# Binding questions on the DUF1488 domain-containing protein from Burkholderiales

Target sequence: MSNPPFFHDASGSVRFSVMVGGHPVAASIRRETLLYRFHTSENADPLETFGLHVEEIDAAVLRRLACGSPAPVMLREYDLAVAS

Starting binder, the first parent sequence: NDLAGLSPKERQQRMARIHYKELVASLRKLGYSEDDAERLANAASDRMAKVSAREAARKFEEILRFIERLRGKSAAEASRLFQEFLDELFRGQ

Structure prediction before any mutation:
Amino acid sequence: MSNPPFFHDASGSVRFSVMVGGHPVAASIRRETLLYRFHTSENADPLETFGLHVEEIDAAVLRRLACGSPAPVMLREYDLAVAS
Amino acid sequence: NDLAGLSPKERQQRMARIHYKELVASLRKLGYSEDDAERLANAASDRMAKVSAREAARKFEEILRFIERLRGKSAAEASRLFQEFLDELFRGQ
């Protein structure tokens, strides 16, 4: 069990973790990245948007880790362009 | 300006956003990538969130002064030095 996702106001990002081999790896995704990728309104709750797309977002983190990205993995729009 | 209608919590959140953006901008001016600048700014932001708004503002000024000492250092060395600085700055907090 990892900590639940939360919105980190200063960076404007949802912070979360992804379980990799039984270990949580820290990650984040900006509110504007969620809005851009998932075509939500500016008033949409970023935690709700995150929760609706967790499988795609987790997969993007795993791809960045496979490419050698250090933690925390800070996802960008590019990381989501090839998701399922 | 929208500050005049804000509760104390809302003002603190607005100041935290301003501090974060200034830290990123300062690091970017030194030539660090957006990812590296944000990693360092997030580390500082996390520490500032655990103290009062007044103390966070004081620490913010000290952090900005320290960032100038990172000029010319590699991202790896900057990260090491910055973490050591934050550990000392927030010792006992």

Nothing here was measured: the structures and the outcomes alike are computed, the outcomes being predictions of binding read from a model's own rating of the interface.

## Variant 1

Q: Say we engineered Ala16 to Val and Tyr20 to Trp into the binder. Both residues sit on helix 1, where Tyr20 rests against the target's Ala10 and Ser11 and Ala16 only grazes Ala10. Gain, loss, or no real change in predicted binding?

A: Loss, and a large one by prediction, so the parent sequence stays as it is. The model no longer places the binder with confidence, so there are no new contacts to read. Both new side chains are bulkier than the old ones, and crowding near Ala10 may be the trouble. The pair was changed together, so neither can be blamed alone.

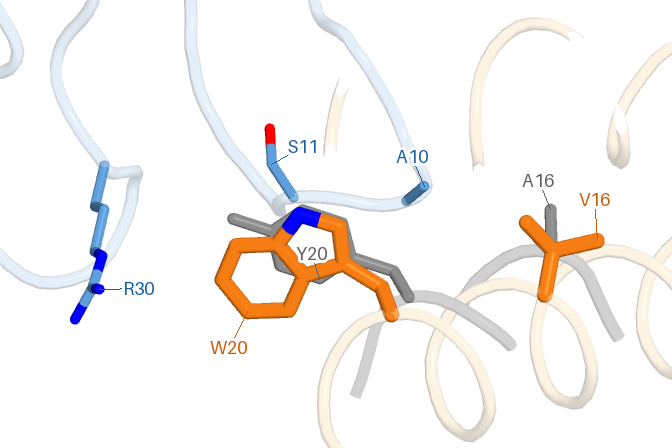
Tyr20 to Trp and Ala16 to Val, with the old side chains in gray, the new ones in orange and the target's Ala10, Ser11 and Arg30 in blue. Here and below, any dashes link polar atoms that lie close in one sampled model; a bond that most other predictions lack is treated as absent in the text.

## Variant 2

Q: Would you kindly tell me whether the Glu22 to Lys, Ser45 to Val variant is a predicted gain or loss for binding, in your view? Glu22, on helix 1, has no lasting contact with the target. Ser45, on helix 2, lightly touches the target's His8 and Ala10.

A: Seemingly a gain, and a large one in the model's estimate; both changes join the parent sequence. Lys22 still reaches nothing on the target, and Val45 makes the same light contacts as Ser45 did. Valine is the more hydrophobic side chain, which may suit Ala10, but the contacts themselves don't account for so large a shift, and the credit can't be divided.

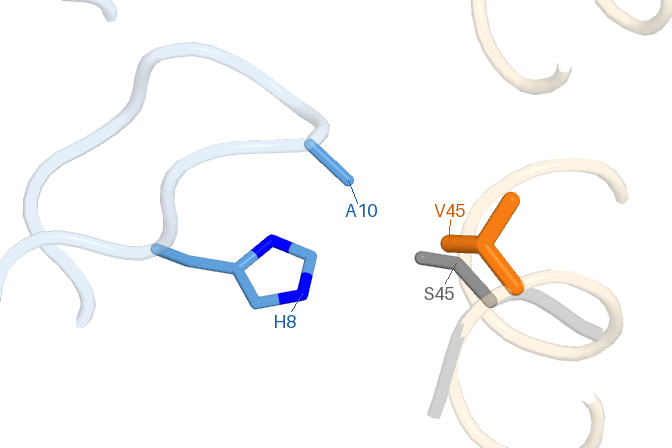
Ser45 to Val beside the target's His8 and Ala10.

## Variant 3

Q: Suppose Tyr20 to Leu and Arg39 to Ile were present. Tyr20 lies against the target's Ala10 and Ser11. Arg39, on helix 2, leans on Pro72 and Met74 in a target loop and hydrogen-bonds to the backbone of Pro72. Would this binder become a predicted poorer binder of the target?

A: Yes, a much poorer one by prediction, and the parent sequence is kept. Leu20 touches Ser11 but no longer Ala10. Ile39 still covers Pro72 and Met74, yet it has no polar group with which to hydrogen-bond. The binder's Gln13 newly meets Asp9, without rescuing the design. Losing the aromatic ring and the polar, charged end together probably hurts, in unknown shares.

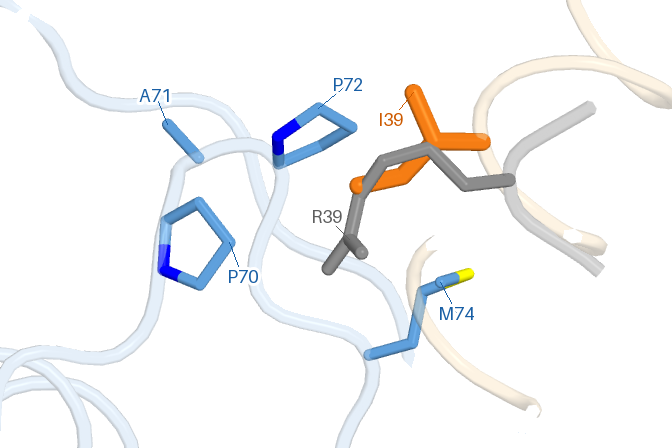
Arg39 to Ile near the target's Pro70, Ala71, Pro72 and Met74.

## Variant 4

Q: Classify the predicted effect of Tyr20 to Met with Glu34 to Trp on binding to the target as increased, decreased, or unchanged. Tyr20 sits on the target's Ala10 and Ser11. Glu34, on helix 2, forms salt bridges with Arg30 and Arg76 and also lies along Arg76.

A: Decreased, and strongly, as the model sees it; the parent sequence carries on unaltered. The new complex isn't placed reliably enough to list contacts. One plausible reason is charge: tryptophan can't form a salt bridge with either arginine. The flexible methionine, which lacks tyrosine's ring, may contribute too.

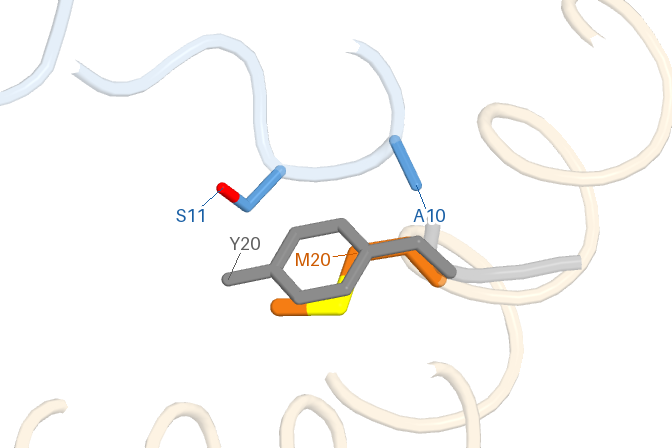
Tyr20 to Met beside the target's Ala10 and Ser11.

## Variant 5

Q: Say we engineered Arg17 to His and Asp35 to Leu into the binder. Arg17, on helix 1, makes a salt bridge with the target's Asp9 and covers Asp9 and Ala10. Asp35, on helix 2, forms salt bridges with Arg64 and Arg76 and touches Met74. Gain, loss, or no real change in predicted binding?

A: Loss, a plain one by prediction, and the parent sequence stands. His17 keeps Ala10 and hydrogen-bonds to its backbone, but its salt bridge with Asp9 is gone. Leu35 keeps only Met74. Nearby, Gln13 takes up Asp9 and Ala16 settles on Ala10, while Arg39 leaves Pro72. The lost charge pairing is the likeliest cause, and these new contacts don't make up for it.

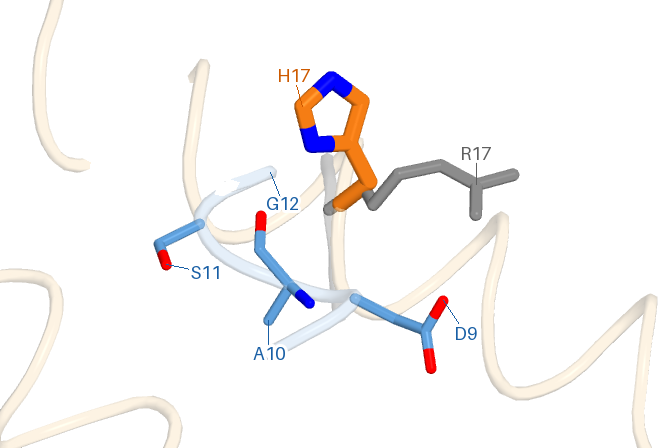
Arg17 to His near the target's Asp9, Ala10, Ser11 and Gly12.

## Variant 6

Q: Would you kindly tell me whether the Leu27 to Ala, Ser79 to Arg variant is a predicted gain or loss for binding, in your view? Leu27 is on helix 1 and Ser79 on helix 4, and neither has a steady contact with the target.

A: Seemingly a gain, a clear one in prediction, and both changes enter the parent sequence. Ala27 still touches nothing on the target; Arg79 just reaches Pro70. Meanwhile the unchanged Arg39 gains a hydrogen bond to Ser69 and contact with Pro70, although it also nears the like-charged Arg64. Closer contact with this loop may explain the gain, but which change brings it about is unresolved.

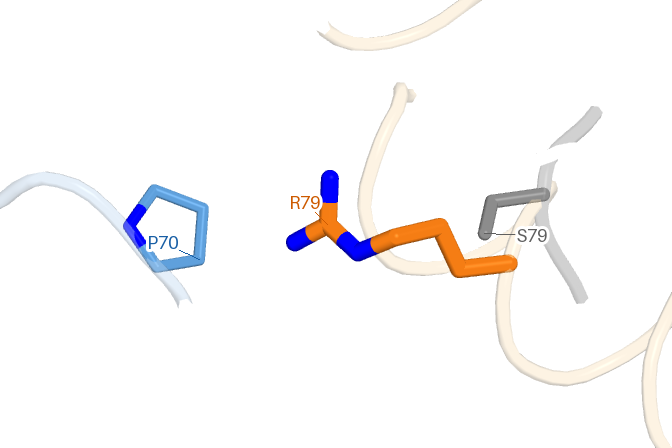
Ser79 to Arg beside the target's Pro70.

## Variant 7

Q: Suppose Asp35 to Phe and Glu38 to Arg were present. Both sit on helix 2. Asp35 forms salt bridges with the target's Arg64 and Arg76; Glu38 does so with Arg30 and Arg76, and also touches Met74. Would this binder become a predicted poorer binder of the target?

A: Yes, a poorer one by prediction, so the parent sequence is unchanged. Phe35 lies on Met74 and Arg76 without any salt bridge. Arg38 hydrogen-bonds to Ser13 but now crowds Arg30, positive against positive. Elsewhere, Arg17 leaves Ala10, Glu34 loses its salt bridge with Arg30, and Arg39 loses its hydrogen bond to Ser69. Removing two acids from an arginine-rich surface is the probable reason.

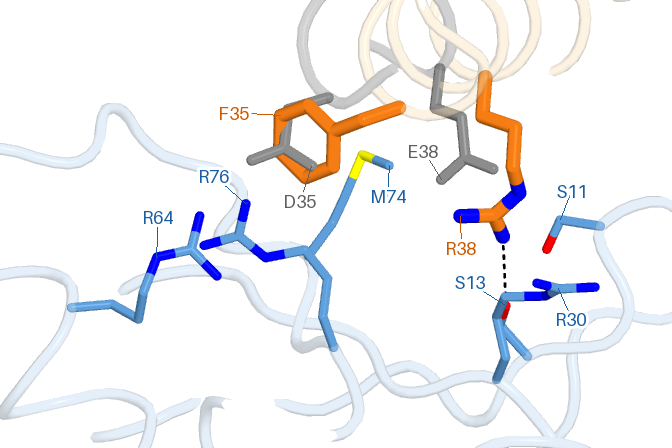
Glu38 to Arg and Asp35 to Phe among the target's Ser11, Ser13, Arg30, Arg64, Met74 and Arg76.

## Variant 8

Q: Classify the predicted effect of Glu34 to Gln with Arg39 to His on binding to the target as increased, decreased, or unchanged. Glu34 pairs with Arg30 and lies along Arg76. Arg39 covers Pro70, Pro72 and Met74, hydrogen-bonds to Ser69 and to the backbone of Pro70 and Pro72, and sits near the like-charged Arg64.

A: Decreased, and by a wide margin in the model's reckoning; the parent sequence remains. Gln34 keeps a faint touch on Arg76 and no salt bridge, since it carries no charge. His39 still covers Pro72 and Met74 but has lost Pro70 and every hydrogen bond. The shorter side chain probably can't serve the loop as arginine does, though the two losses can't be weighed separately.

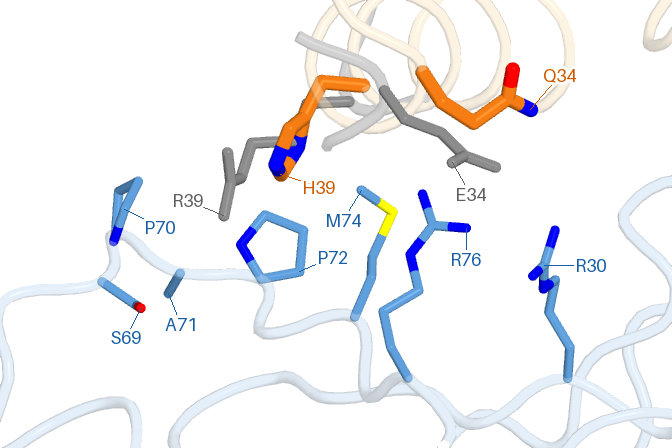
Arg39 to His and Glu34 to Gln near the target's Arg30, Ser69, Pro70, Ala71, Pro72, Met74 and Arg76.

## Variant 9

Q: Say we engineered Arg17 to Tyr and Glu34 to Arg into the binder. Arg17 forms a salt bridge with the target's Asp9 and covers Asp9 and Ala10. Glu34 pairs with Arg30 and rests on Arg76. Gain, loss, or no real change in predicted binding?

A: Loss, and a heavy one by prediction; the parent sequence is retained. The modelled complex is too uncertain to give contacts. Charge offers a simple inference: Tyr17 can't pair with Asp9 as arginine does, and Arg34 would bring a positive charge towards two target arginines.

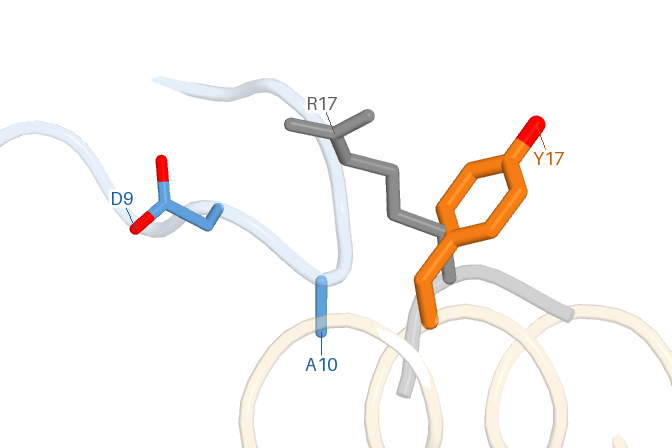
Arg17 to Tyr beside the target's Asp9 and Ala10.

## Variant 10

Q: Would you kindly tell me whether the Val45 to Pro, Arg91 to Lys variant is a predicted gain or loss for binding, in your view? Val45, on helix 2, lightly touches the target's His8 and Ala10. Arg91, in the loop at the binder's tail, has no steady contact.

A: Seemingly a loss, and a severe one as computed, so the parent sequence is left alone. Pro45 actually sits more fully on His8 and Ala10, while Lys91 touches nothing and Arg39 loses its hydrogen bond to the backbone of Pro70. The local contact improves, so the fault likely lies in the fold: proline is a poor fit within a helix.

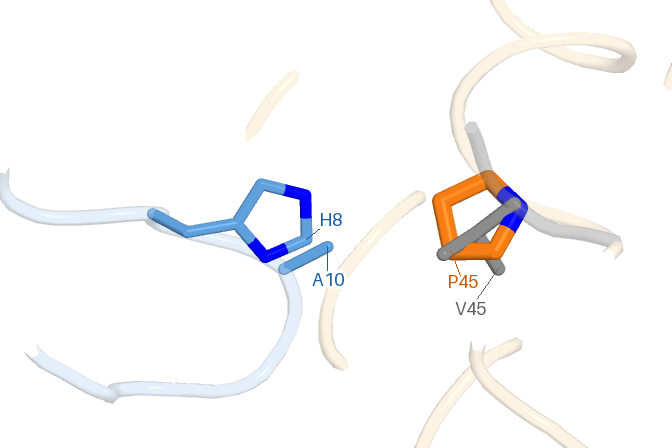
Val45 to Pro beside the target's His8 and Ala10.

## Variant 11

Q: Suppose Ala16 to Trp and Glu34 to Trp were present. Ala16 brushes the target's Ala10. Glu34 holds a salt bridge with Arg30 and lies on Arg76. Would this binder become a predicted poorer binder of the target?

A: Yes, far poorer in the prediction, and the parent sequence holds. Despite its size, Trp16 touches Ala10 no more than alanine did. Trp34 only skims Arg76 and has no salt bridge. Glu38 also loses its salt bridge with Arg30, and Arg39 comes away from Pro72. Swapping an acid for a neutral ring beside arginines is a likely part of the cost.

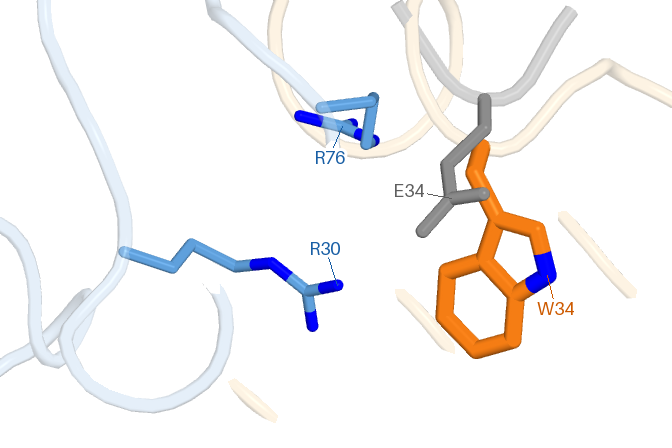
Glu34 to Trp near the target's Arg30 and Arg76.

## Variant 12

Q: Classify the predicted effect of Ala16 to Met with Asp46 to Phe on binding to the target as increased, decreased, or unchanged. Ala16 lightly meets Ala10, and Asp46, on helix 2, forms a salt bridge with Arg15.

A: Decreased, very much so by the model's estimate; nothing passes to the parent sequence. No trustworthy placement emerges, so the new contacts are unknown. Phenylalanine has no charge to offer Arg15, which may matter, but the larger side chain at position 16 could be equally to blame.

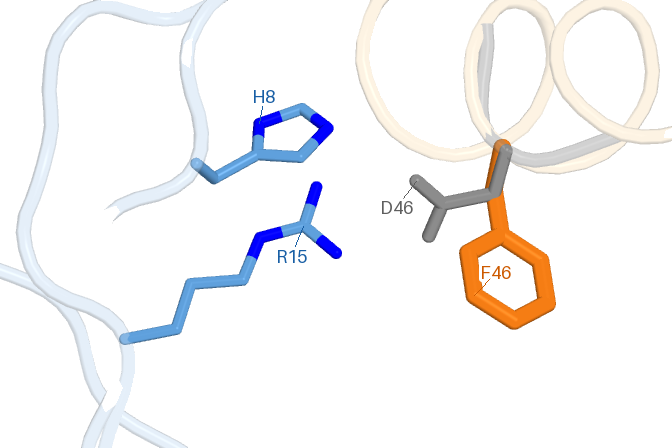
Asp46 to Phe near the target's His8 and Arg15, with the variant laid onto the earlier design's pose.

## Variant 13

Q: Say we engineered Lys29 to Arg and Asn42 to Gly into the binder. Lys29, on helix 1, has no steady contact with the target. Asn42, on helix 2, hydrogen-bonds to Arg15. Gain, loss, or no real change in predicted binding?

A: Gain, a clear one by prediction, and both changes are taken into the parent sequence. Arg29 still touches nothing on the target, and Gly42 only brushes Arg15, its hydrogen bond gone. Asp35 regains contact with Met74. That is a modest return for a lost hydrogen bond, and the contacts don't really explain the result; nor can the two changes be told apart.

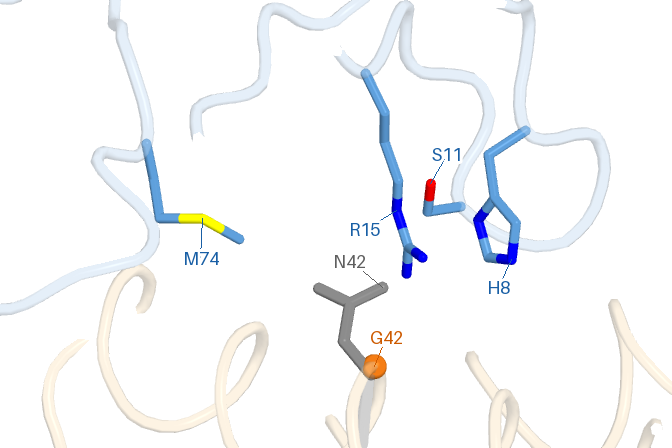
Asn42 to Gly near the target's His8, Ser11, Arg15 and Met74.

## Variant 14

Q: Would you kindly tell me whether the Gln13 to Asn, Arg17 to Val variant is a predicted gain or loss for binding, in your view? Both are on helix 1. Gln13 rests on the target's Asp9; Arg17 forms a salt bridge with Asp9 and covers it and Ala10.

A: Seemingly a loss, of plain size in prediction, and the parent sequence persists. Asn13, one carbon shorter, hardly reaches Asp9. Val17 keeps Ala10 but gives up Asp9 altogether. Asp35 also loses Met74. With no positive charge left to pair with Asp9, this end of the interface is probably weakened.

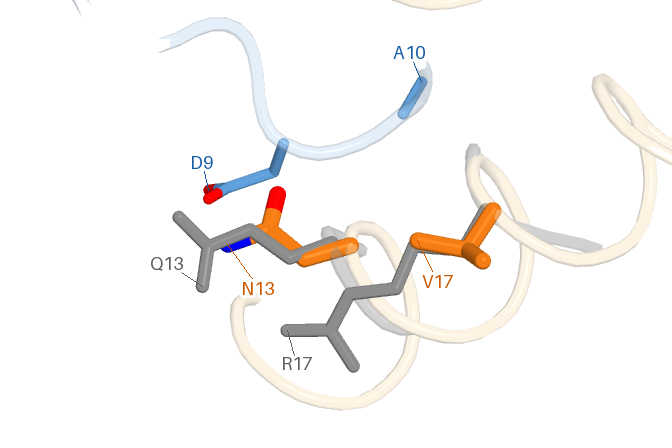
Arg17 to Val and Gln13 to Asn beside the target's Asp9 and Ala10.

## Variant 15

Q: Suppose Arg17 to Asn and Tyr20 to Leu were present. Arg17 pairs with the target's Asp9 and covers Asp9 and Ala10; Tyr20 covers Ala10 and Ser11. Would this binder become a predicted poorer binder of the target?

A: Yes, a far poorer one by prediction, and the parent sequence goes on as before. The model offers no dependable arrangement to inspect. Asparagine is polar but uncharged, and leucine has no aromatic ring, so the salt bridge and the ring's contact are both at risk.

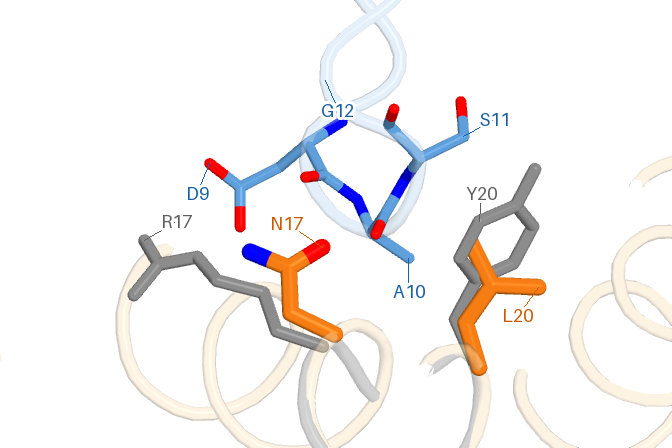
Arg17 to Asn and Tyr20 to Leu near the target's Asp9, Ala10, Ser11 and Gly12, with the variant laid onto the earlier design's pose.

## Variant 16

Q: Classify the predicted effect of Glu34 to Arg with Val45 to Lys on binding to the target as increased, decreased, or unchanged. Glu34 pairs with Arg30 and lies along Arg76; Val45 lightly touches His8 and Ala10.

A: Decreased, and steeply, in the model's view; the parent sequence is not altered. Again the binder's position is too uncertain to describe. Like charges near Arg30 and Arg76 are a reasonable suspect, and a charged lysine beside Ala10 may be another.

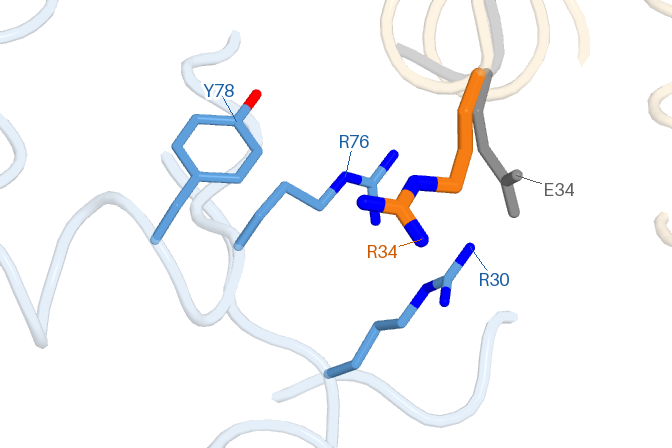
Glu34 to Arg near the target's Arg30, Arg76 and Tyr78, with the variant laid onto the earlier design's pose.

## Variant 17

Q: Say we engineered Asp35 to Glu and Val45 to Gly into the binder. Asp35 forms salt bridges with the target's Arg64 and Arg76 and touches Met74. Val45 grazes His8 and Ala10. Gain, loss, or no real change in predicted binding?

A: Loss, a plain one by prediction, leaving the parent sequence in place. Glu35 keeps Arg64 and Met74 but not Arg76, and Glu38 loses its own salt bridge with Arg76. Gly45, with no side chain, has no steady contact. Here the acid's charge is preserved, so its length may matter, though the glycine could share the blame.

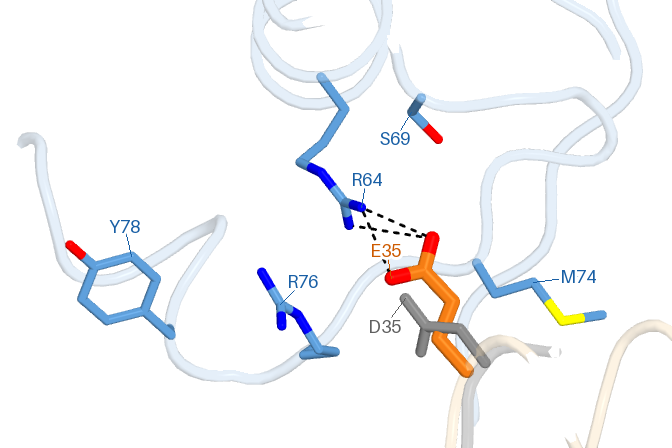
Asp35 to Glu near the target's Arg64, Ser69, Met74, Arg76 and Tyr78.

## The best design

The best design is the parent sequence as it stood after variant 13, with a predicted large gain over the start. It carries Glu22 to Lys, Leu27 to Ala, Lys29 to Arg, Asn42 to Gly, Ser45 to Val and Ser79 to Arg: NDLAGLSPKERQQRMARIHYKKLVASARRLGYSEDDAERLAGAAVDRMAKVSAREAARKFEEILRFIERLRGKSAAEARRLFQEFLDELFRGQ

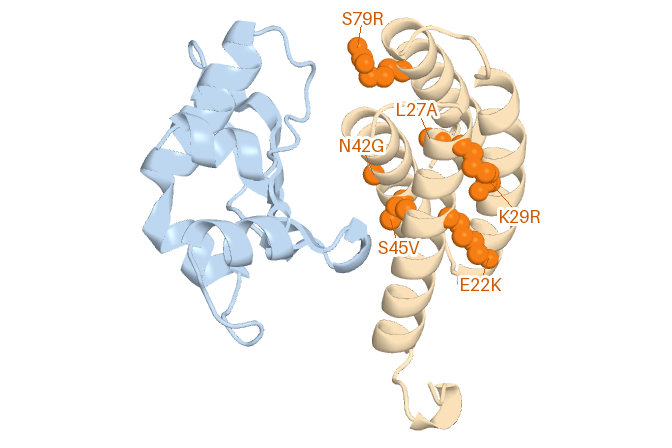
The whole final complex, with the target in pale blue, the binder in pale orange and the side chains that differ from the start as orange spheres.

## What this target wants from a binder

The predictions favor acids on helix 2, facing the target's arginines. Glu34, Asp35, Glu38 and Asp46 pair with Arg30, Arg64, Arg76 and Arg15, and every variant that changes one of them is predicted to lose. Neutral or positive replacements are best avoided, and at position 35 even glutamate fares worse, in company with Val45 to Gly.

On helix 1, position 17 favors a positive side chain for Asp9, with Gln13 beside it. Position 20 favors tyrosine against Ala10 and Ser11; tryptophan, leucine and methionine all come with large predicted losses. Position 16 seems best left as alanine.

Position 39 favors arginine, which can both cover the loop from Ser69 to Met74 and hydrogen-bond to it. Position 45 favors valine over proline, lysine or glycine. Position 42 can do without its hydrogen bond to Arg15, and Arg79 adds a contact with Pro70.

Every variant here pairs two changes, so these are patterns rather than isolated effects. They are firmest where different partners give the same result, as at positions 17, 20 and 34. The gains are the least explained, since most of the residues involved barely meet the target.